The target was a ferritin-like domain-containing protein from a Candidatus Bathyarchaeota archaeon. Its site was a long, mostly helical surface, rich in leucine and isoleucine and interspersed with charged and polar side chains.

Target sequence: MHAIDGDAMELLSNLEKFEGEVAERLGSLMNRVRNNIIRLLLHTLILDSMKHASIIRALLDAAQGVHIAEADKRILKEELSRHISEEEAMLGKVKDVAEKVEDVDVKAILNQISLEEERHHKSLKQLLSILDRVDQVGDDEWWKYMNEWANFST

Starting design, a 64-residue minibinder with two helices: SKSERLQKLIEDYQEIKKSFLKMVREYIEDEGGLSKLEVISGAMKYASKSQEFFEELIEILSED

In silico complex, binder last:
Amino acid sequence: MHAIDGDAMELLSNLEKFEGEVAERLGSLMNRVRNNIIRLLLHTLILDSMKHASIIRALLDAAQGVHIAEADKRILKEELSRHISEEEAMLGKVKDVAEKVEDVDVKAILNQISLEEERHHKSLKQLLSILDRVDQVGDDEWWKYMNEWANFST
Amino acid sequence: SKSERLQKLIEDYQEIKKSFLKMVREYIEDEGGLSKLEVISGAMKYASKSQEFFEELIEILSED
């Protein structure tokens, strides 16, 4: 419906690059960490940053207008679907570790992280569902569906 | 203004991630005596703030 202004687009473009750099940096740090629980958590945060970069790219593509190619929309949906699947598998691992950990404080923290990730995971599934509808109803309503997702997520 | 709110939101978000990266590095290098629990707690704060950020980001971008 309405365009994102040039200042906002520049901020989002820098943020997309930042998310990619964070994922790379977390990966480098994870290779140096010996604690398996911390390594697991770093891996989930790497996946988060990669997922966030994809979401930001989707917002930037939408802001560039109604002429986003169908191939680009399909690629975005495939990337989000892959992130959703990877996040689901990782969430299962976090839950398994939380069940087996004996330290009560560590268990409580892992369970809280699992709850926060479940909420984020649900929000992404809803975004993917919205993107499927856009494919069926046409390109000129793309931004309208992103607006619906933002209102739903609040 | 919308632009100022967005810039502030992004800056706060980036600082959270930068701070966590520094915490993990300091933990690896055994600086400051950081415990495993402190790093795990930092990961929780990072994850929570990431979710809050995107909820608010989309809200701001969707305002007419």
């Amino acid at each position: 419906m309405h365009a994102i202004d040039g200042d906002a687009m520049e901020l989002l473009s820098n943020l997309e690059k930042f998310e990619g750099e964070v994922a790379e940096r977390l990966g480098s740090l994870m290779n140096r960490v010996r604690n398996n629980i911390i390594r697991l958590l770093l891996h989930t945060l790497i996946l988060d940053s990669m997922k966030h970069a994809s979401i930001i790219r989707a917002l930037l593509d939408a802001a560039q207008g109604v002429h986003i190619a169908e191939a680009d929309k399909r690629i975005l949906k495939e990337e989000l679907s892959r992130h959703i699947s990877e996040e689901e598998a990782m969430l299962g691992k976090v839950k398994d570790v939380a069940e087996k950990v004996e330290d009560v404080d560590v268990k409580a923290i892992l369970n809280q992280i699992s709850l926060e990730e479940e909420r984020h995971h649900k929000s992404l599934k809803q975004l993917l569902s919205i993107l499927d509808r856009v494919d069926q109803v046409g390109d000129d309503e793309w931004w309208k569906y992103m607006n619906e997702w933002a209102n739903f997520s609040t | 203004s919308k632009s100022e709110r967005l810039q502030k939101l992004i800056e706060d978000y980036q600082e959270i991630k930068k701070s966590f990266l520094k915490m993990v590095r300091e933990y690896i290098e055994d600086e400051g005596g950081l415990s495993k629990l402190e790093v795990i707690s930092g990961a929780m704060k990072y994850a929570s703030k990431s979710q809050e950020f995107f909820e608010e980001l989309i809200e701001i971008l969707s305002e007419d």

All structures and outcomes here were computed rather than measured, so every effect on binding is a prediction.

Binder helix 1 ran along the target from A8 past F18 to R32. Helix 2 returned over target I38, L41, L45 and H52, also reaching target I109, H120 and A150.

Trial 1, E29L+L37I versus the starting design: predicted binding was far worse. Binder E29, on helix 1, had formed a salt bridge with target R32, and binder L37, on helix 2, had rested against target D105, V106 and I109. Leucine cannot replace a charge pair, and isoleucine branches closer to the backbone than leucine does. Either change could have mattered, but the variant could not be placed reliably enough to read new contacts.

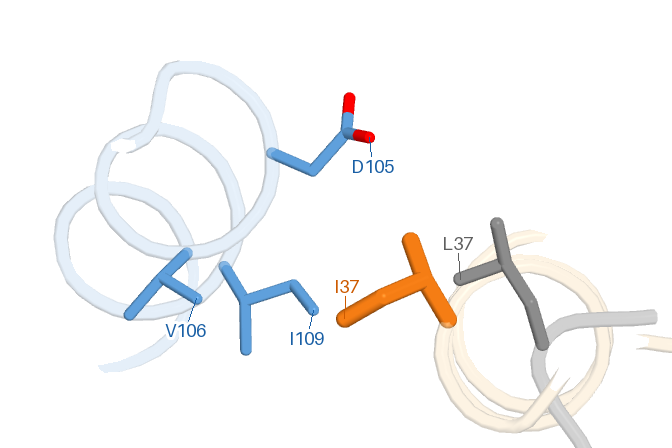
Binder L37I beside target D105, V106 and I109, with the old side chain in gray, the new one in orange and target residues in blue. In every panel, a dashed line is a polar contact in that particular model; the text follows the consensus of the predictions, so the two can differ.

Trial 2 tested I40W+A43W, whose predicted affinity was far lower than that of the best design so far. On helix 2, I40 had nestled among target I37, L41, V106 and I109, and binder A43 had met target L41. No dependable complex emerged. Although this patch was hydrophobic, two tryptophans were probably more than it could accommodate.

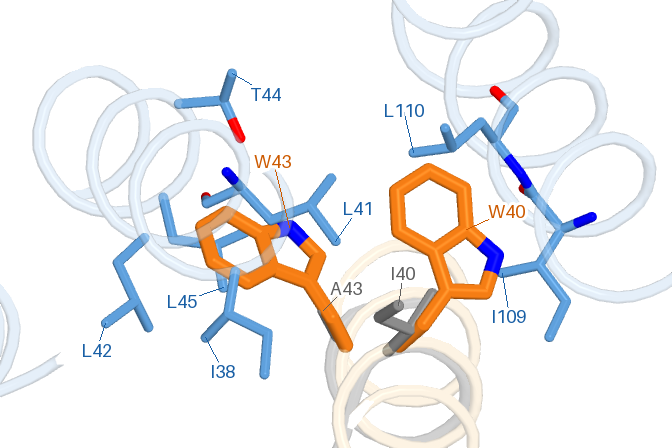
Binder I40W+A43W laid onto the earlier design's pose, near target I38, L41, L45 and I109.

In trial 3, variant S50Q+F54I behaved as a severely compromised binder in the prediction. Both positions lay on helix 2, where S50 had only grazed target H52 and binder F54 had covered target H52, I55 and I56. The new binding geometry was uncertain. Isoleucine may have supplied too little of the ring's broad surface, or the longer glutamine may have crowded the interface.

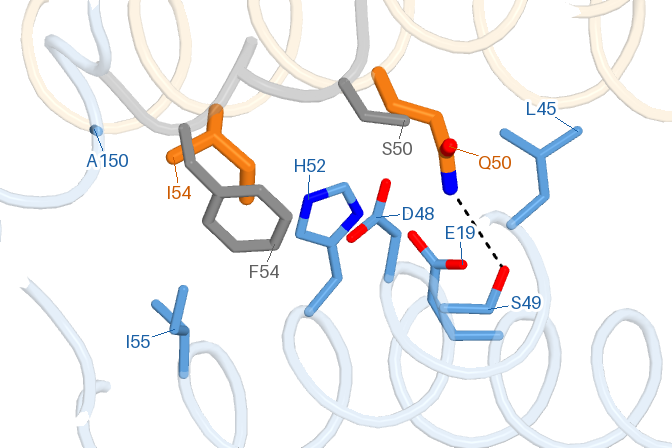
Binder S50Q+F54I with target D48, S49, H52 and I55.

Trial 4 paired K17Q+A47L, which together appeared to strongly disfavor modeled binding. K17, on helix 1, had laid its carbon chain against target F18 and V22, while its amine formed a salt bridge with target E19 and a hydrogen bond with target S49. Glutamine lacks both that reach and that charge. Binder A47, on helix 2, had just brushed target L45 and E117, and leucine might not have fitted there. No trustworthy pose was available to check either idea.

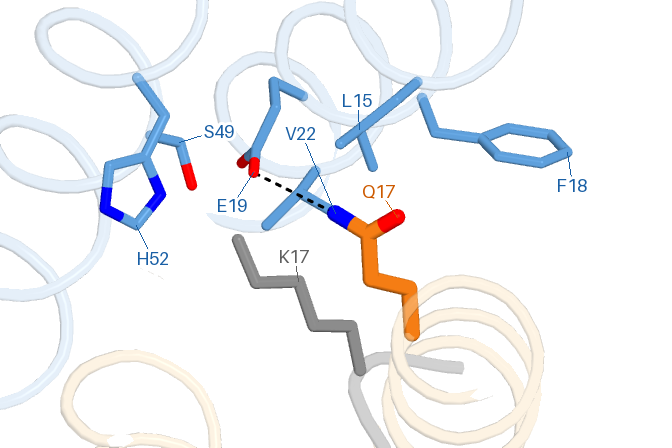
Binder K17Q among target F18, E19, V22 and S49.

In trial 5, introducing L6F+F54R sharply decreased predicted affinity. L6, early in helix 1, had contacted target A8 and L11, and phenylalanine added bulk there. Arginine at binder position 54 put a charge where a ring had met the nonpolar target residues I55 and I56. Burying that charge would plausibly be costly, although the variant's placement was unresolved.

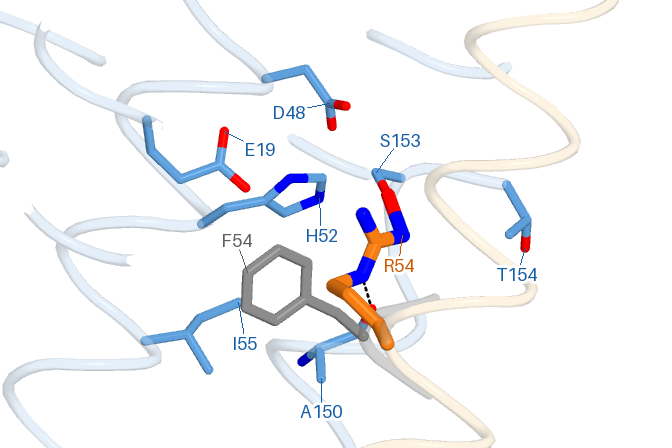
Binder F54R with target D48, H52, I55 and A150.

Trial 6, Q7E+Y13E versus the best design so far: predicted binding was much worse. On helix 1, Q7 had leaned on target L11, while binder Y13 had packed against target L15 and E19 and hydrogen-bonded to target E19 and H52. No credible binding mode remained. Glutamate at position 13 gave up the ring and the hydroxyl donor and may have repelled target E19, while Q7E added a charge beside a leucine.

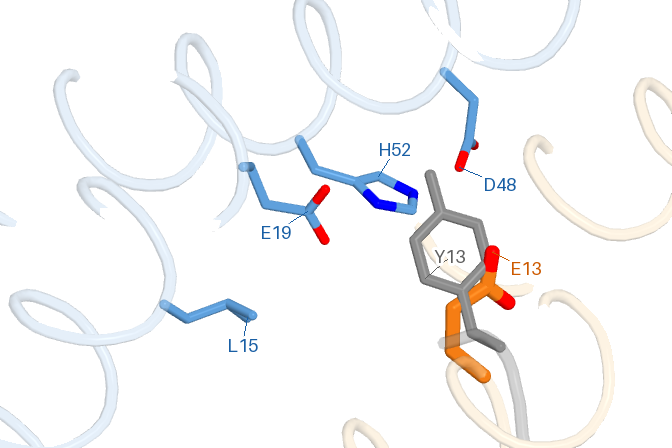
Binder Y13E near target L15, E19, D48 and H52.

Trial 7 tested K36D+F54Y, and its computed affinity fell far below that of the best design so far. K36, near the start of helix 2, had stretched along target N35 and I38, which a short aspartate would struggle to do. Tyrosine kept the ring at binder position 54 but added a hydroxyl that may have lacked room or a partner near target I55 and I56. With the pose in doubt, neither explanation could be checked.

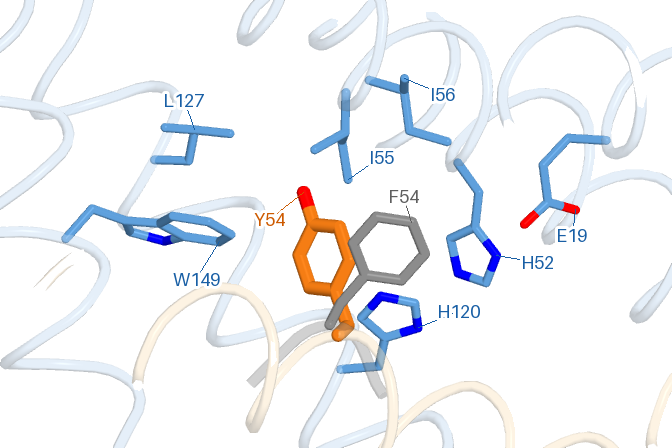
Binder F54Y laid onto the earlier design's pose, with target H52, I55, I56 and W149.

In trial 8, variant L37M+L61M was modeled as a much weaker binder. These leucines sat at opposite ends of helix 2, the first against target D105, V106 and I109 and the second against target I4 and L12. Methionine is also hydrophobic, though more flexible. The old contacts did not explain why such mild changes left no reliable pose.

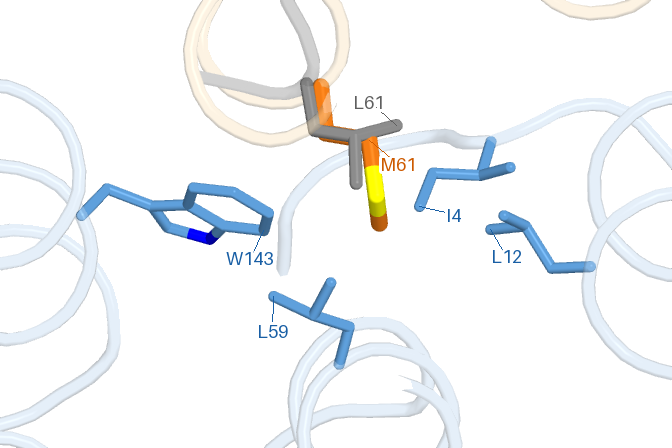
Binder L61M beside target I4, L12, L59 and W143.

Trial 9 combined R25L+S62Y, which as a pair appeared to heavily disfavor predicted binding. R25, on helix 1, had made only glancing contact with target L29. Binder S62, at the end of helix 2, had sat against target N147 and hydrogen-bonded to it. Tyrosine holds its hydroxyl much farther out and may have been too large, but the complex was too uncertain to show this.

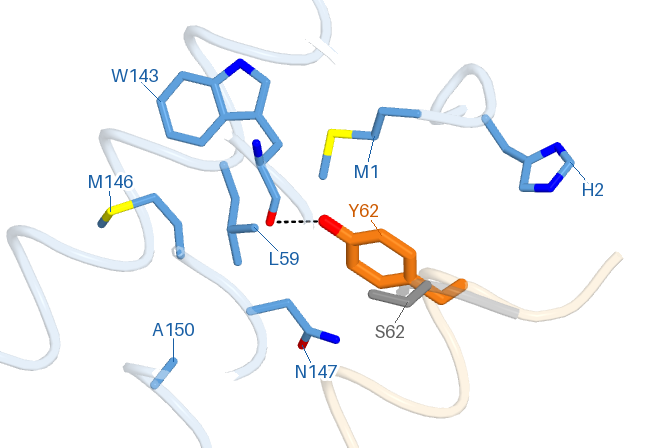
Binder S62Y with target W143, M146, N147 and A150.

In trial 10, introducing L21Y+E63D greatly decreased expected affinity. L21, on helix 1, had fitted against target R25, L26 and L29, whereas E63, in the binder's tail, had scarcely reached target H2. The variant had no well-defined position on the target. A larger, more polar ring in the leucine's place seemed the likelier problem, though the mutations were not separated.

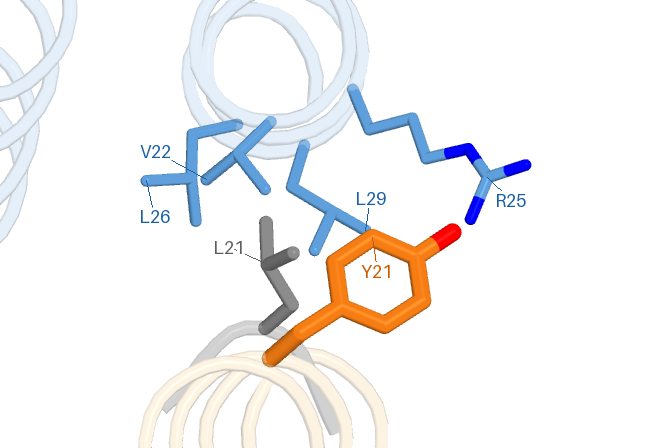
Binder L21Y near target V22, R25, L26 and L29.

Trial 11, K2F+E55D versus the best design so far: predicted binding was better. K2, at the start of helix 1, had made no consistent contact, and the new phenylalanine lightly touched target A3 and A8. On helix 2, D55 skimmed target S153 and T154 as the glutamate had. Elsewhere, binder I40 gained contact with target I38, and binder L37 lost target V106. Extra nonpolar surface at the edge may have helped, but these small shifts did not clearly explain the gain. Both mutations were carried forward.

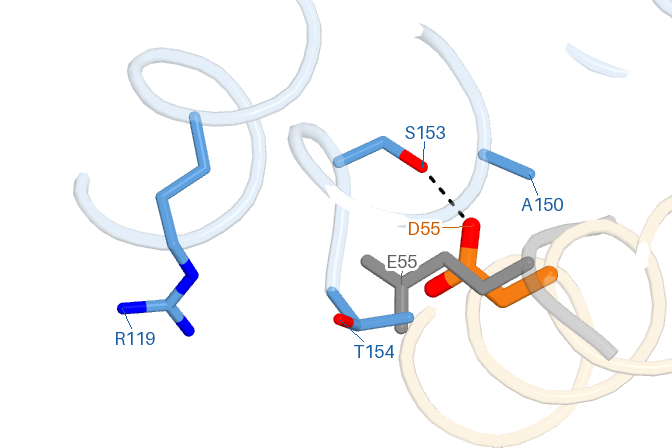
Binder E55D with target R119, A150, S153 and T154.

Trial 12 added L6F+Y46I, and predicted affinity was far lower than for the best design so far, now carrying K2F+E55D. Y46, on helix 2, had lain against target L45 and hydrogen-bonded to target S49, a bond isoleucine cannot make. New contacts could not be assigned. L6F, facing target A8 and L11, had now appeared in two weakened variants, but each had also lost an aromatic residue, so its own effect was unknown.

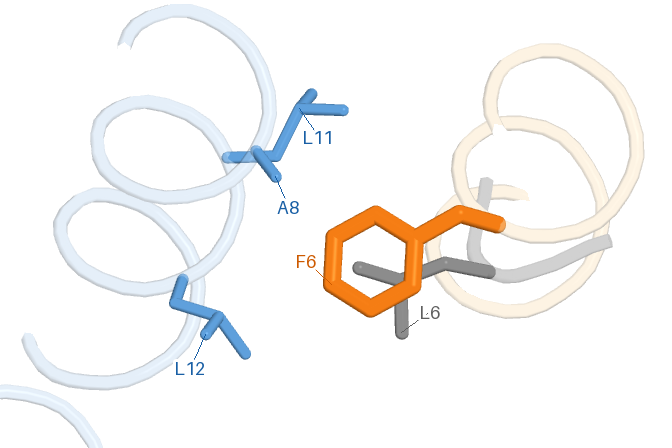
Binder L6F beside target A8, L11 and L12.

In trial 13, variant A43V+S48E behaved as a badly compromised binder in the model. On helix 2, A43 had abutted target L41, and binder S48 had been at the fringe of target E116. No convincing arrangement was found. Valine may have been too bulky, as suspected for tryptophan earlier, or the new glutamate may have repelled target E116.

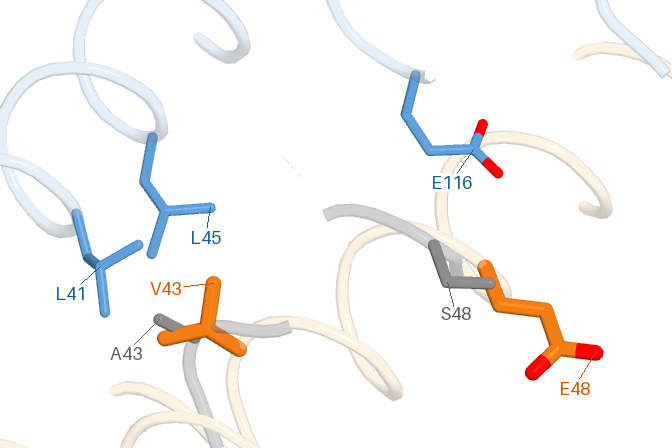
Binder A43V+S48E with target L41, L45 and E116.

Trial 14 paired K17R+I58V, which together appeared to strongly disfavor computed binding. Arginine kept the charge at binder position 17, but its broad tip may not have fitted between target E19 and S49 as the lysine amine had. Valine shortened a helix 2 side chain that had touched target L59, M146 and A150. The resulting pose was too doubtful to distinguish these possibilities.

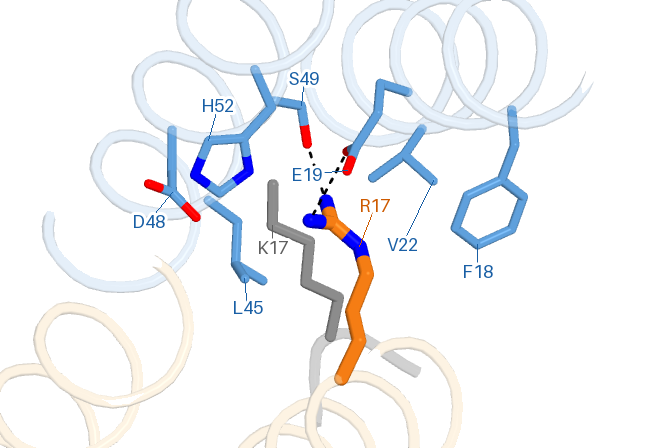
Binder K17R among target F18, E19, V22, D48 and S49.

In trial 15, introducing K17R+Q51E steeply decreased predicted affinity. Q51, on helix 2, had rested on target H120 and hydrogen-bonded to it, and the variant offered no reliable contacts for comparison. Every variant that replaced binder K17 had now fared poorly. This suggested a need for lysine itself beside target E19, although a second mutation was always present.

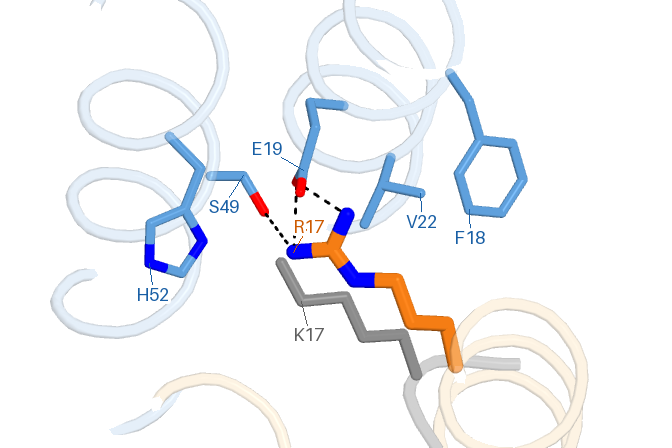
Binder K17R with target E19, V22, S49 and H52.

Trial 16, F53I+S62E versus the best design so far: predicted binding was far worse. On helix 2, F53 had contacted target L15, and binder S62 had contacted target N147. Isoleucine may have fallen short of that leucine, while glutamate, like tyrosine before it, may have been too large for the serine's place. The binder's orientation was left unsettled.

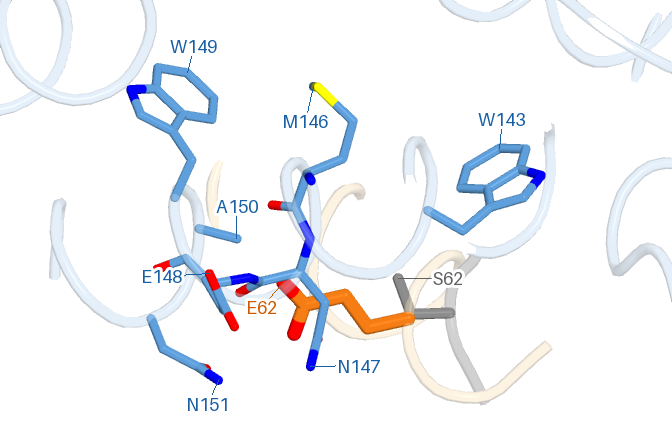
Binder S62E laid onto the earlier design's pose, near target M146, N147 and E148.

Trial 17 tested M44H+L57F, whose predicted affinity was higher than that of the best design so far. On helix 2, H44 kept the methionine's contacts with target I109, Q112 and I113 and added a hydrogen bond to target E116. Farther along, binder F57 kept the leucine's contact with target L12 and also reached target L59, which binder I58 no longer touched. New hydrogen bonds joined binder S48 to target E116 and binder D64 to the backbone of target M1. Histidine plausibly suited a boundary between nonpolar and acidic surface, and phenylalanine a gap between two leucines. Neither could be credited alone, and both were carried forward.

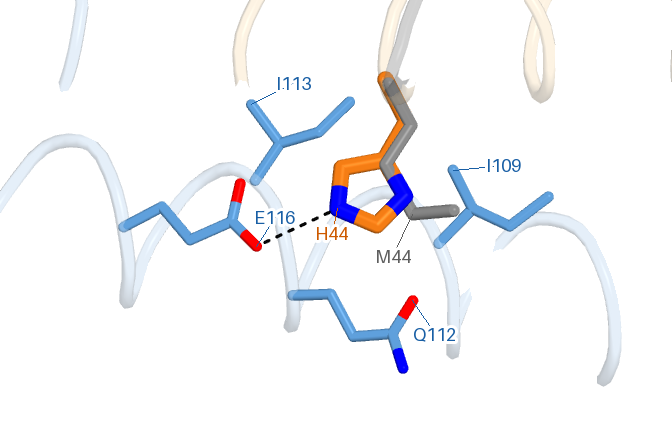
Binder M44H beside target I109, Q112, I113 and E116.

In trial 18, variant F2K+Q51E was predicted to bind about as well as the best design so far. Binder F2 had by then settled against target H2 and A8, and restoring lysine removed those contacts. Binder L6 also lost target A8 and L11, and binder D64 lost its bond to target M1. Meanwhile, binder E51 stayed against target H120, hydrogen-bonded to it and formed a salt bridge with target R119. Gains and losses may have canceled. Tolerance of Q51E here also pointed toward K17R as the problem in trial 15, though the backgrounds differed. Neither mutation was kept.

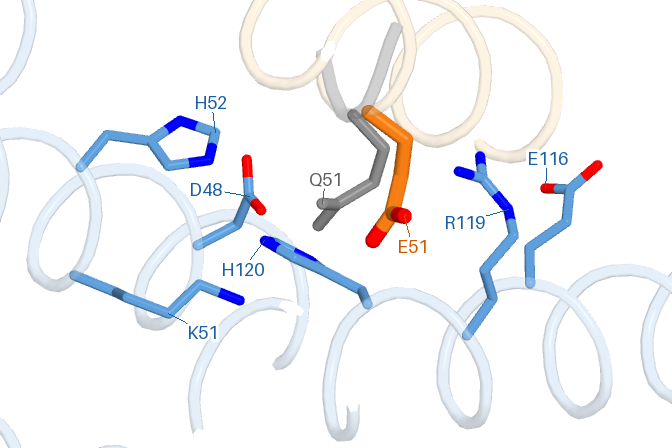
Binder Q51E with target E116, R119 and H120.

Trial 19 combined V24I+D64F, which as a pair appeared roughly neutral for predicted binding. On helix 1, I24 met target L29 and L42 just as valine had. In the binder's tail, F64 exchanged the hydrogen bond to the target M1 backbone for packing against target M1, H2 and I4, and binder L61 gained target W143. The added nonpolar contact seemingly brought no net benefit, and the pair was not retained.

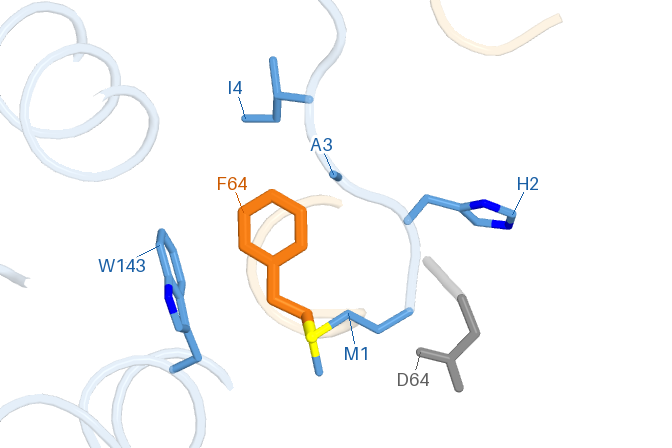
Binder D64F, with the old binder laid onto the new pose, near target M1, H2, I4 and W143.

The best design overall came from trial 17. It carried K2F+M44H+E55D+L57F, had a confidently modeled interface and was predicted to bind far better than the starting design.

Final sequence: SFSERLQKLIEDYQEIKKSFLKMVREYIEDEGGLSKLEVISGAHKYASKSQEFFDEFIEILSED

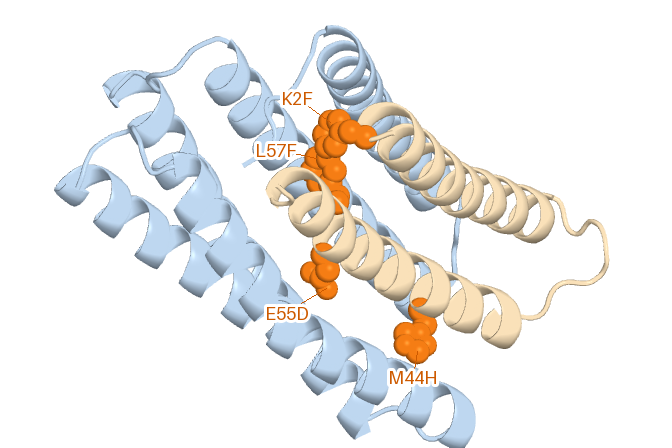
The whole final complex, with the target in pale blue, the binder in pale orange and side chains that differ from the start as orange spheres.

Overall, the predictions favored a long hydrophobic face with well-placed polar groups, though paired mutations made each single-position preference an inference. On helix 1, binder L6, I10, F20, L21, V24 and I28 followed the target's nonpolar surface, including L11, L15, L26 and L29. Binder Y13 and K17 supplied a hydroxyl-bearing ring and a slender positive side chain for target E19, and acidic binder E29 paired with target R32. On helix 2, the favored arrangement was an aliphatic I40 and a small A43 against target L41, with aromatic binder Y46, F53 and F54 over target L45, L15 and I55, respectively. The gains came with binder H44 beside target E116 together with binder F57 across target L12 and L59, and with binder F2 and D55 at the margins.

The predictions disfavored variants that replaced binder Y13, K17 or F54, even conservatively in the last two cases, or removed the rings at binder positions 46 and 53. They also went against added bulk at binder positions 21, 40, 43 and 62, replacement of binder L37, and new acids facing target E19 or E116. Binder positions 2, 24, 51 and 64 appeared the most open to variation.